# Editing a nanobody against ArsD

The target was ArsD, the arsenical resistance operon trans-acting repressor from Marinococcus luteus.

Target sequence: MTKVRIYDPAMCCDTGVCGPGTDPELVRIAAAVERLQQQGYDIERYNLSNQPEQFAAAKDVTERITTDGIEALPIVLKDGAIVLTAGYPDVEQLADWFDAKAEELQPERNVPTVELSFNTRYSK

Starting nanobody, numbered sequentially along the chain: QVQLVQSGGGLVQAGGSLRLSCAASVRDFSNLLLGWYRQAPGKQRELVADIYGGSPPNYADSGKGRFTISRDNAKNTVYLQMNRLKPEDTAVYYCHAIDFSRGFDTAWGQGTQVTVSS

Predicted complex (target, then binder):
């Protein structure tokens, strides 16, 4: 079974999606990982601030950061091998790795405009 | 930034023992990934052992069963106990730290020569 582990840099929260103006790539990867997990696929993210023990256990990750610096993060392992550094897999890569449908891994797009009038909520 | 000061090392006959020490100047010693590396002449630096938190220590095959990494949180010090030393253990030994409490901050000790004569 395919196993994917994403080693994130230190971020304000587990996904890096902390409010308005969040990097669209972080929103996309957070949604994709959540949907893969909900479907039972073996994918996890580790935040350096919250799960340092997972970094300590991942010797290829710690060696890469020691050699290339913190700019090597995020680091993505697929089945124990580094497949990406300094970036996240796109939706097509994730779909391919797990034999999943790319359209099901993208952020929800069917939220009504009325919910977008949540100007009282945008200040997050 | 973490600063690391090593002590120990020296010349020892094969079969002997040495203990290396590495003191860290840091606010949160418990959140360091602490390791020992070595570099023999003409070879690349290689991991010997490391330790983090309550997790079991990790050892490279070359010293497994003969080397023990440990730490003393009260003294901010990590140790490498080396027993049954062999001439092939001859190298410069380096202490290494990764400080997870400040994102990711790395440091190396100054190195100490270990020489094992037959």
């Amino acid at each position: 079974m395919t196993k994917v582990r994403i080693y994130d840099p230190a971020m304000c929260c587990d996904t890096g999606v902390c409010g308005p103006g969040t990097d669209p790539e972080l929103v996309r990867i957070a949604a994709a990982v959540e949907r893969l997990q909900q479907q039972g696929y073996d994918i996890e993210r580790y935040n350096l601030s919250n799960q340092p023990e997972q970094f300590a256990a991942a010797k290829d990750v710690t060696e890469r950061i020691t050699t290339d610096g913190i700019e090597a993060l995020p680091i993505v392992l697929k089945d124990g091998a580094i497949v990406l550094t300094a970036g996240y897999p796109d939706v097509e890569q994730l779909a391919d790795w797990f034999d999943a449908k790319a359209e099901e891994l993208q952020p929800e797009r069917n939220v009504p405009t009325v919910e977008l009038s949540f100007n009282t909520r945008y200040s997050k | 930034q973490v600063q690391l000061v090593q002590s120990g090392g020296g010349l020892v006959q094969a079969g002997g023992s040495l203990r290396l020490s590495c003191a860290a100047s840091v606010r949160d010693f418990s959140n360091l990934l602490l390791g020992w590396y070595r570099q023999a002449p003409g070879k690349q630096r290689e991991l010997v052992a490391d330790i983090y938190g309550g997790s079991p220590p990790n050892y490279a095959d070359s010293g497994k069963g003969r080397f023990t990494i440990s730490r003393d949180n009260a003294k901010n010090t990590v140790y490498l106990q080396m027993n049954r030393l062999k001439p092939e253990d001859t190298a410069v030994y380096y202490c290494h730290a990764i400080d997870f409490s400040r994102g990711f901050d790395t440091a190396w000790g100054q190195g100490t020569q270990v020489t094992v004569s037959s």

All structures and binding effects here were computed rather than measured, so experiments could tell a different story.

## Step 1: N58Q

N58Q, in the nanobody's CDR2, left predicted affinity about the same. The asparagine had packed against target K59, whereas the glutamine, longer by one methylene, hydrogen bonded to the backbone of target A56. One modest interaction seems to have been traded for another of similar worth. The starting design remained the reference.

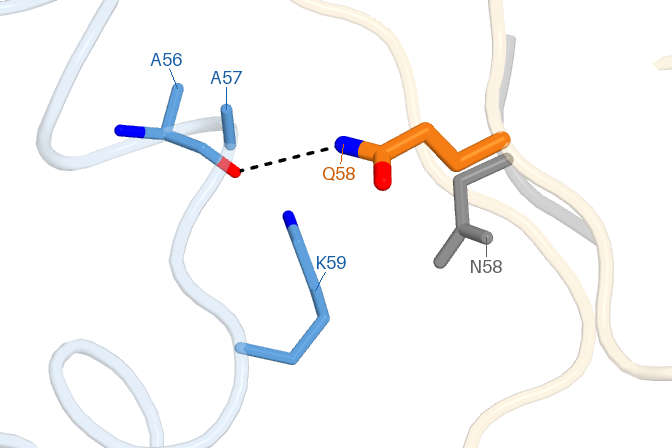
N58Q beside target A56, A57 and K59, with the old side chain in gray, the new one in orange and target residues in blue, as in all the close-ups. Here and below, any dashes link polar atoms that lie close in one sampled model; the text goes by what most predictions agree on, which may be fewer bonds.

## Step 2: I98M

With I98M in CDR3, the nanobody was predicted to bind more tightly. The isoleucine had only grazed target T62 and T66, while the methionine settled against T62 and I65 on that same helix. Methionine is unbranched and flexible, which probably let it reach nonpolar surface that the shorter isoleucine could not. Elsewhere, nanobody D50 gained packing against target K59, and nanobody F104 against target F55 and L73. This variant became the reference.

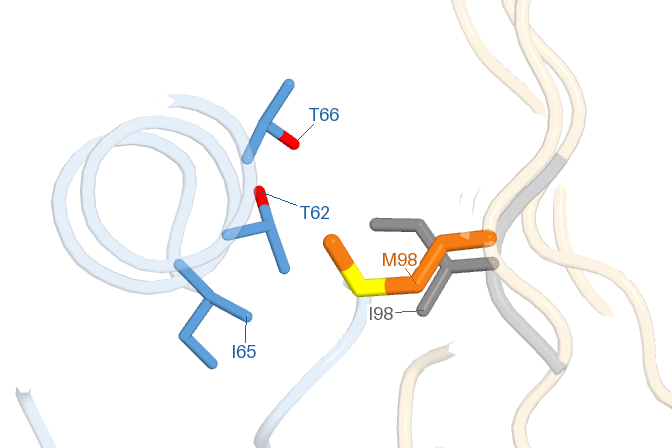
I98M with target T62, I65 and T66.

## Step 3: H96W and F104W

The CDR3 pair H96W and F104W was strongly disfavored by the calculation. In the reference, H96 rested on target T66, and F104 lay against a hydrophobic patch made of target L48, F55, I65, I70 and L73. The variant could not be placed reliably on the target, so its contacts were unknown. Crowding by the larger indole rings was a plausible cause, though either edit or both could have been responsible. Neither was kept.

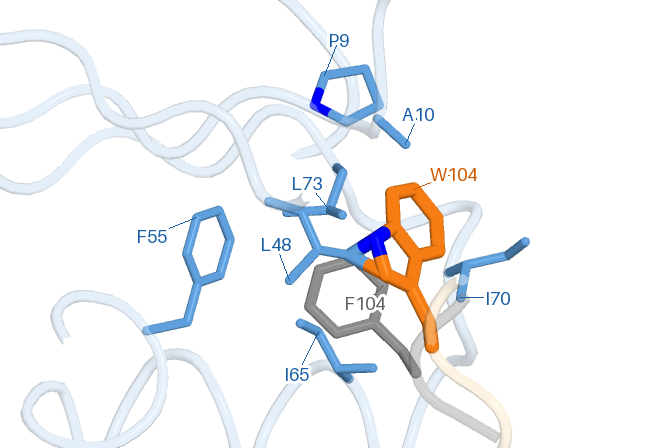
F104W with target P9, A10, L48, F55, I65, I70 and L73.

## Step 4: L33G

Predicted affinity was far lower with L33G in CDR1. The leucine had packed against target A56 and T62, and without it the model found no trustworthy binding arrangement. Glycine removes the whole side chain and loosens the backbone, so the edit may have cost both a nonpolar contact and support for the neighboring loops. The reference kept L33.

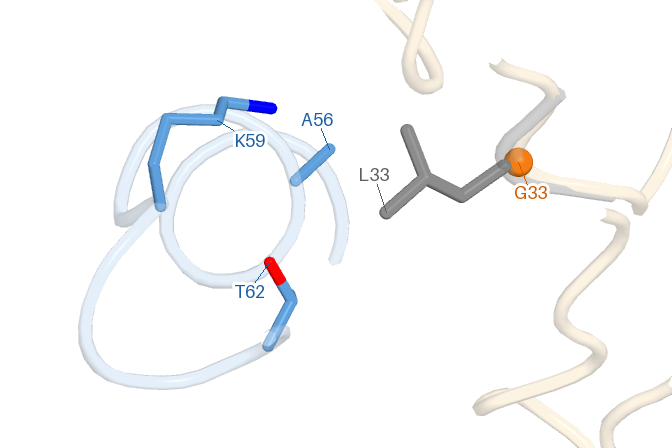
L33G near target A56, K59 and T62, with the variant laid onto the earlier design's pose.

## Step 5: F104G

F104G in CDR3 was computed to be highly favorable. The phenylalanine had covered target L48, F55, I65, I70 and L73, while the glycine only brushed L48, I65 and I70. Nanobody Y37 gained a hydrogen bond to target E63, and nanobody L47 and D50 lost their packing against target K59.

These contacts did not readily explain so large a gain. The ring may have been an awkward fit despite all it touched, or glycine may have let CDR3 adopt a more comfortable shape. The variant, now carrying I98M and F104G, became the reference.

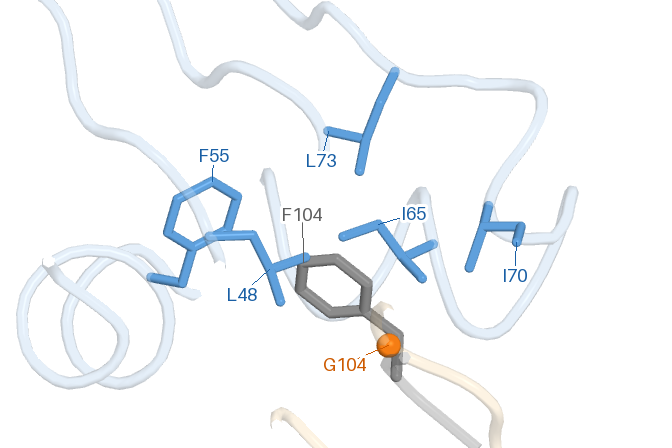
F104G with target L48, F55, I65, I70 and L73.

## Step 6: L33I and F100M

Combining L33I in CDR1 with F100M in CDR3 gave a design predicted to bind much more weakly. Isoleucine at 33 still met target A56 but lost the leucine's contact with T62. Methionine at 100 retained target L48, P52 and F55 but lost the phenylalanine's contact with A56. Both replacements were hydrophobic, which suggested that shape mattered as well as nonpolar character, although their separate effects were unknown. Both were dropped.

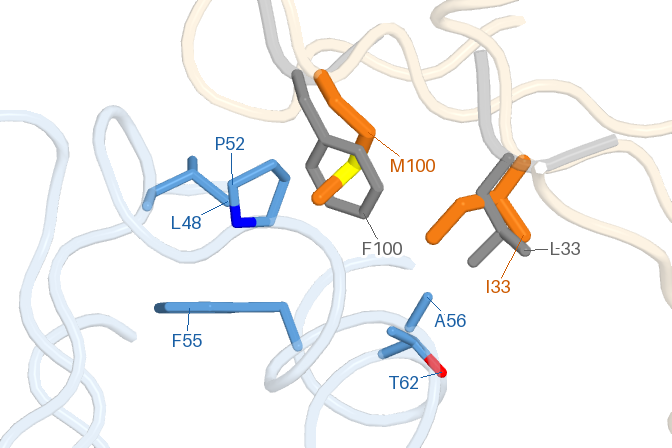
L33I and F100M with target L48, P52, F55, A56 and T62.

## Step 7: G53R

G53R in CDR2 made no real difference to predicted binding. The glycine had no stable contact with the target, and the arginine only skimmed target E53. The charges were complementary, but no salt bridge formed, and a loose, solvent-exposed pairing usually contributes little. The reference was unchanged.

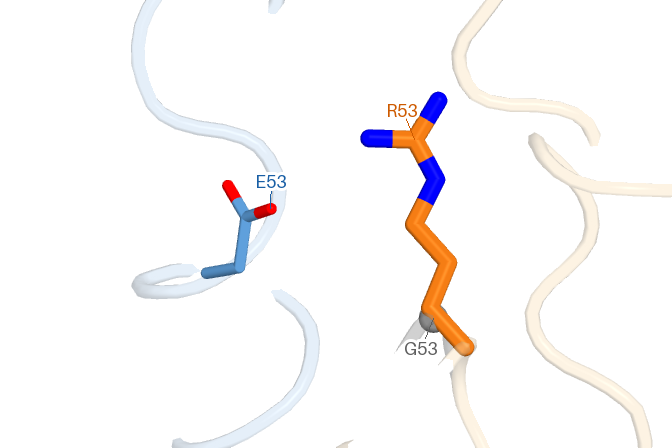
G53R near target E53.

## Step 8: M98N

The calculation disfavored M98N in CDR3. Where methionine had packed against target T62 and I65, asparagine held no lasting contact, and the nanobody sat in a different pose. A short, polar amide was probably a poor match for this surface. Together with the earlier isoleucine, it suggested that the position needed both reach and nonpolar character. M98 stayed.

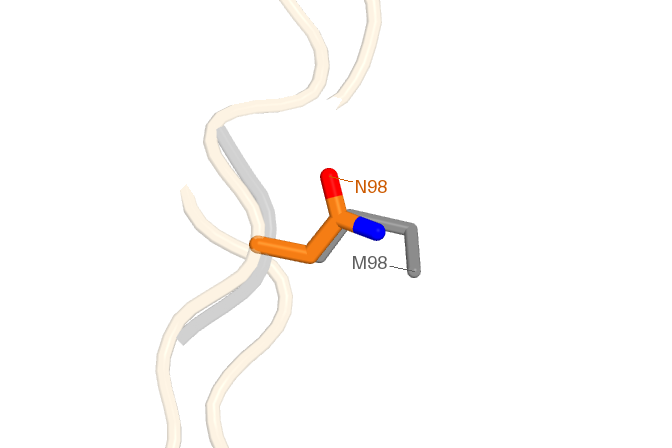
M98N, with the old binder laid onto the new pose and no target residue close enough to draw.

## Step 9: N31A and N58Y

Predicted affinity was higher when N31A in CDR1 was paired with N58Y in CDR2. Position 31 made no consistent target contact as either residue. Tyrosine at 58 packed against target K59, as asparagine had, and the hydrogen bond from nanobody Y37 to target E63 disappeared.

An aromatic ring offers a broad face to a lysine's aliphatic stem, which could have helped, but an indirect effect of A31 on its loop was also possible. Neither edit was tested alone, so the gain belonged to the pair. Both were carried into the new reference.

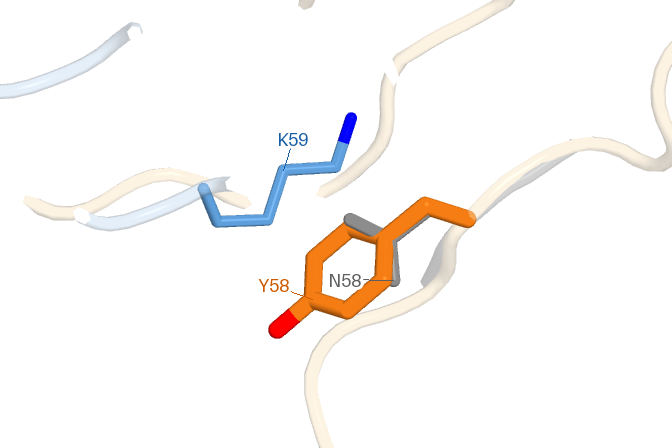
N58Y with target K59.

## Step 10: F100Y and D105S

F100Y and D105S, both in CDR3, were together computed to be unfavorable. The tyrosine preserved the phenylalanine's packing on target L48, P52, F55 and A56 and added a hydrogen bond to the A56 backbone. Position 105 made only glancing contact with target I70 before and after. No lost contact accounted for the decline, and this step could not distinguish the added hydroxyl from the removed charge. The reference stood.

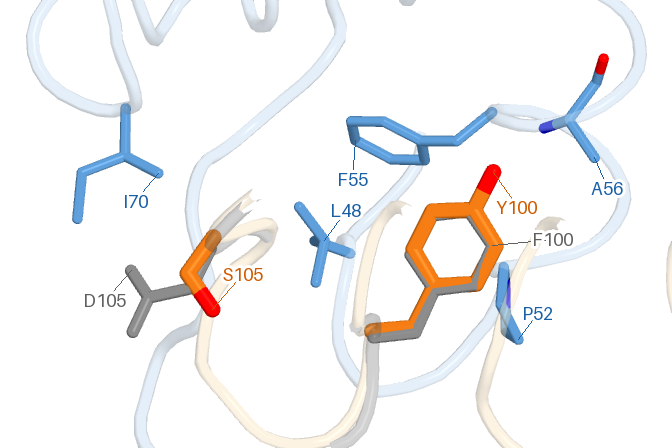
F100Y and D105S with target L48, P52, F55, A56 and I70.

## Step 11: M98F and F100Y

With M98F and F100Y in CDR3, the nanobody was predicted to bind far more weakly. In the reference, M98 lay against target T62 and I65, and F100 against target L48, P52, F55 and A56. No dependable pose emerged for the variant. A rigid ring may not have fitted where methionine could bend, but the accompanying tyrosine prevented a verdict on M98F itself. Neither edit was retained.

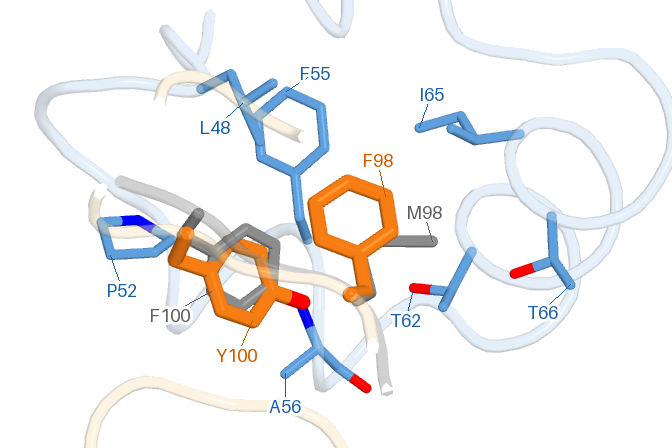
M98F and F100Y with target L48, P52, F55, A56, T62, I65 and T66.

## Step 12: G54D

G54D in CDR2 was computed to be roughly neutral. Neither glycine nor aspartate engaged the target in a sustained way, so the new charge presumably faced solvent. The reference kept its glycine.

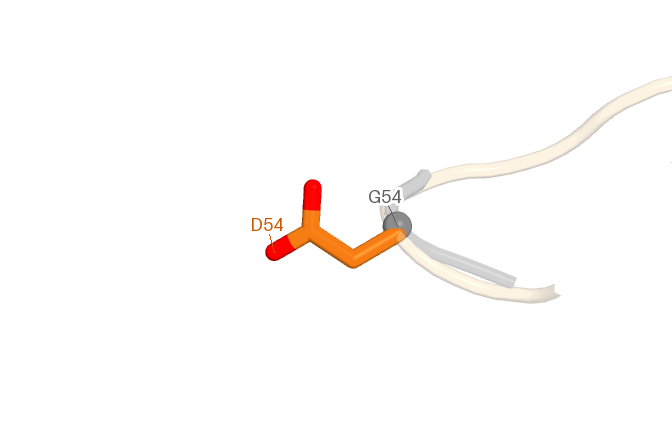
G54D, with no target residue close enough to draw.

## Step 13: F100Y

On its own, F100Y in CDR3 gave a much lower predicted affinity. As in step 10, the ring still packed against target L48, P52, F55 and A56, and the tyrosine hydrogen bonded to the A56 backbone.

The contacts alone did not explain the loss. Burying a hydroxyl means stripping away its water, and the new bond may not have repaid that cost, or may have required a strained ring position. This result made F100Y a likely contributor in steps 10 and 11, though it left open why the drop was smaller alongside D105S. F100 stayed.

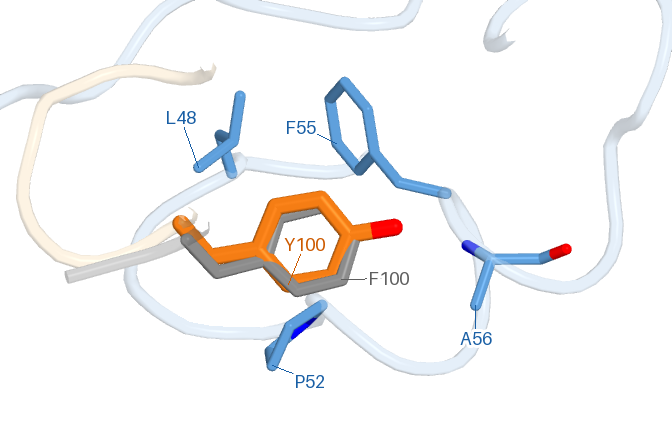
F100Y with target L48, P52, F55 and A56.

## Step 14: D105E

Predicted affinity hardly moved with D105E in CDR3. Both acids lay at the fringe of target I70. Lengthening the side chain kept the charge and found no new partner, and the edit was not adopted.

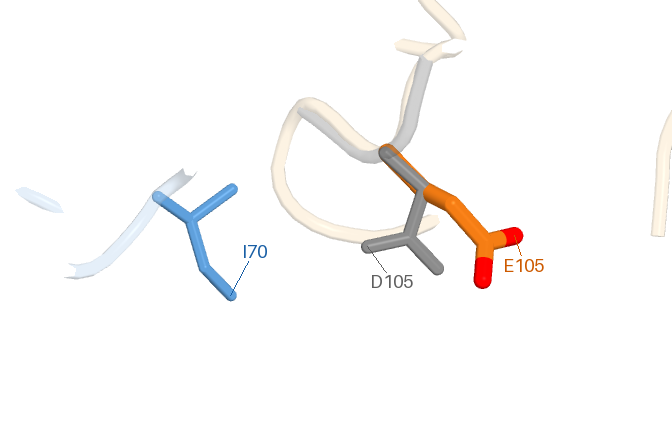
D105E near target I70.

## Step 15: G53R and S101A

The calculation was essentially indifferent to G53R in CDR2 combined with S101A in CDR3. Neither position had a persistent target contact before or after. Even the arginine's faint approach to target E53 from step 7 was absent, consistent with its having been incidental. The reference did not change.

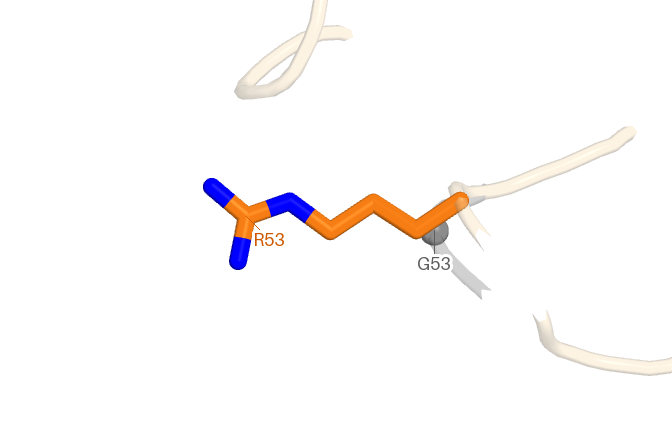
G53R, with no target residue close enough to draw.

## Step 16: G54D and D105E

G54D in CDR2 and D105E in CDR3 together left predicted binding about where it was. Position 54 remained without a firm target contact, and position 105 still only grazed target I70. Each edit had been neutral alone, and combining them revealed no added benefit. Neither was carried forward.

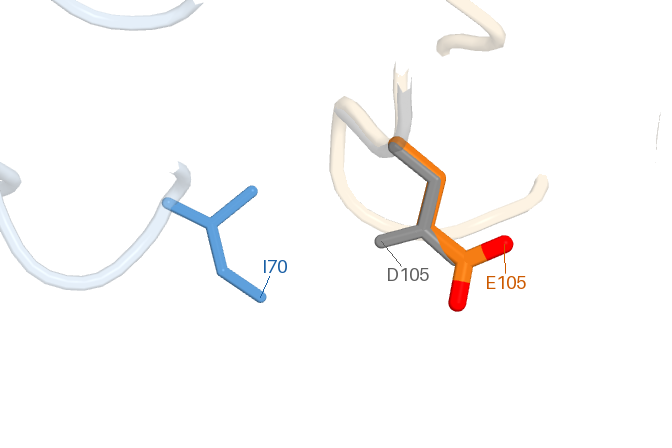
D105E beside target I70.

## The final design and what ArsD favored

The best design was the reference from step 9, carrying N31A, N58Y, I98M and F104G. It was predicted to bind far more tightly than the starting nanobody, with a confidently modelled interface.

Final sequence: QVQLVQSGGGLVQAGGSLRLSCAASVRDFSALLLGWYRQAPGKQRELVADIYGGSPPYYADSGKGRFTISRDNAKNTVYLQMNRLKPEDTAVYYCHAMDFSRGGDTAWGQGTQVTVSS

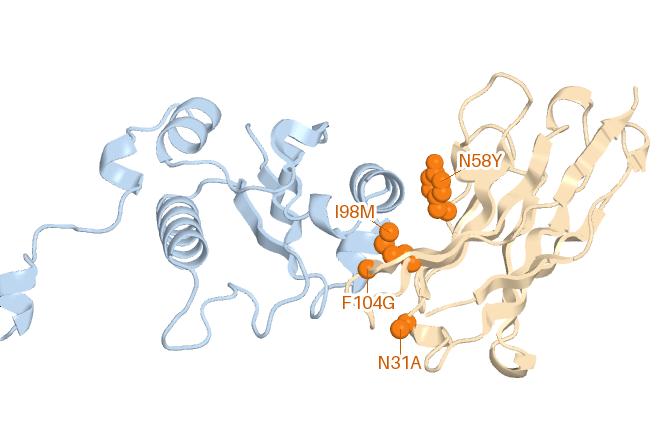
The whole final complex, with the target in pale blue, the nanobody in pale orange and side chains that differ from the start as orange spheres.

The predictions favored closely fitted nonpolar side chains against a mostly helical site on ArsD. Phenylalanine at nanobody position 100 suited target L48, P52, F55 and A56. A long, flexible methionine at 98 suited target T62 and I65 better than isoleucine or asparagine, and leucine at 33 spanned target A56 and T62. At 104, glycine was much preferred to phenylalanine despite touching less of the target.

Around this core, nanobody D50 formed a salt bridge with target K59, while Y58 packed against that lysine and framework L47 against both K59 and E63. Nanobody Y52 covered target P52, E53 and A56. Target T66 received a hydrogen bond and packing from nanobody H96, plus packing from framework W108. Of these supporting positions, only 58 and 96 were varied, so the roles of the rest were read from the modelled structure alone.

The calculations argued against removing the side chain at 33, putting a short polar residue at 98 or adding a hydroxyl at 100, even one that made a hydrogen bond. They also disfavored the combinations of tryptophans at 96 and 104, isoleucine at 33 with methionine at 100, and phenylalanine at 98 with tyrosine at 100. The edits tried at peripheral positions 53, 54, 101 and 105 offered no predicted gain.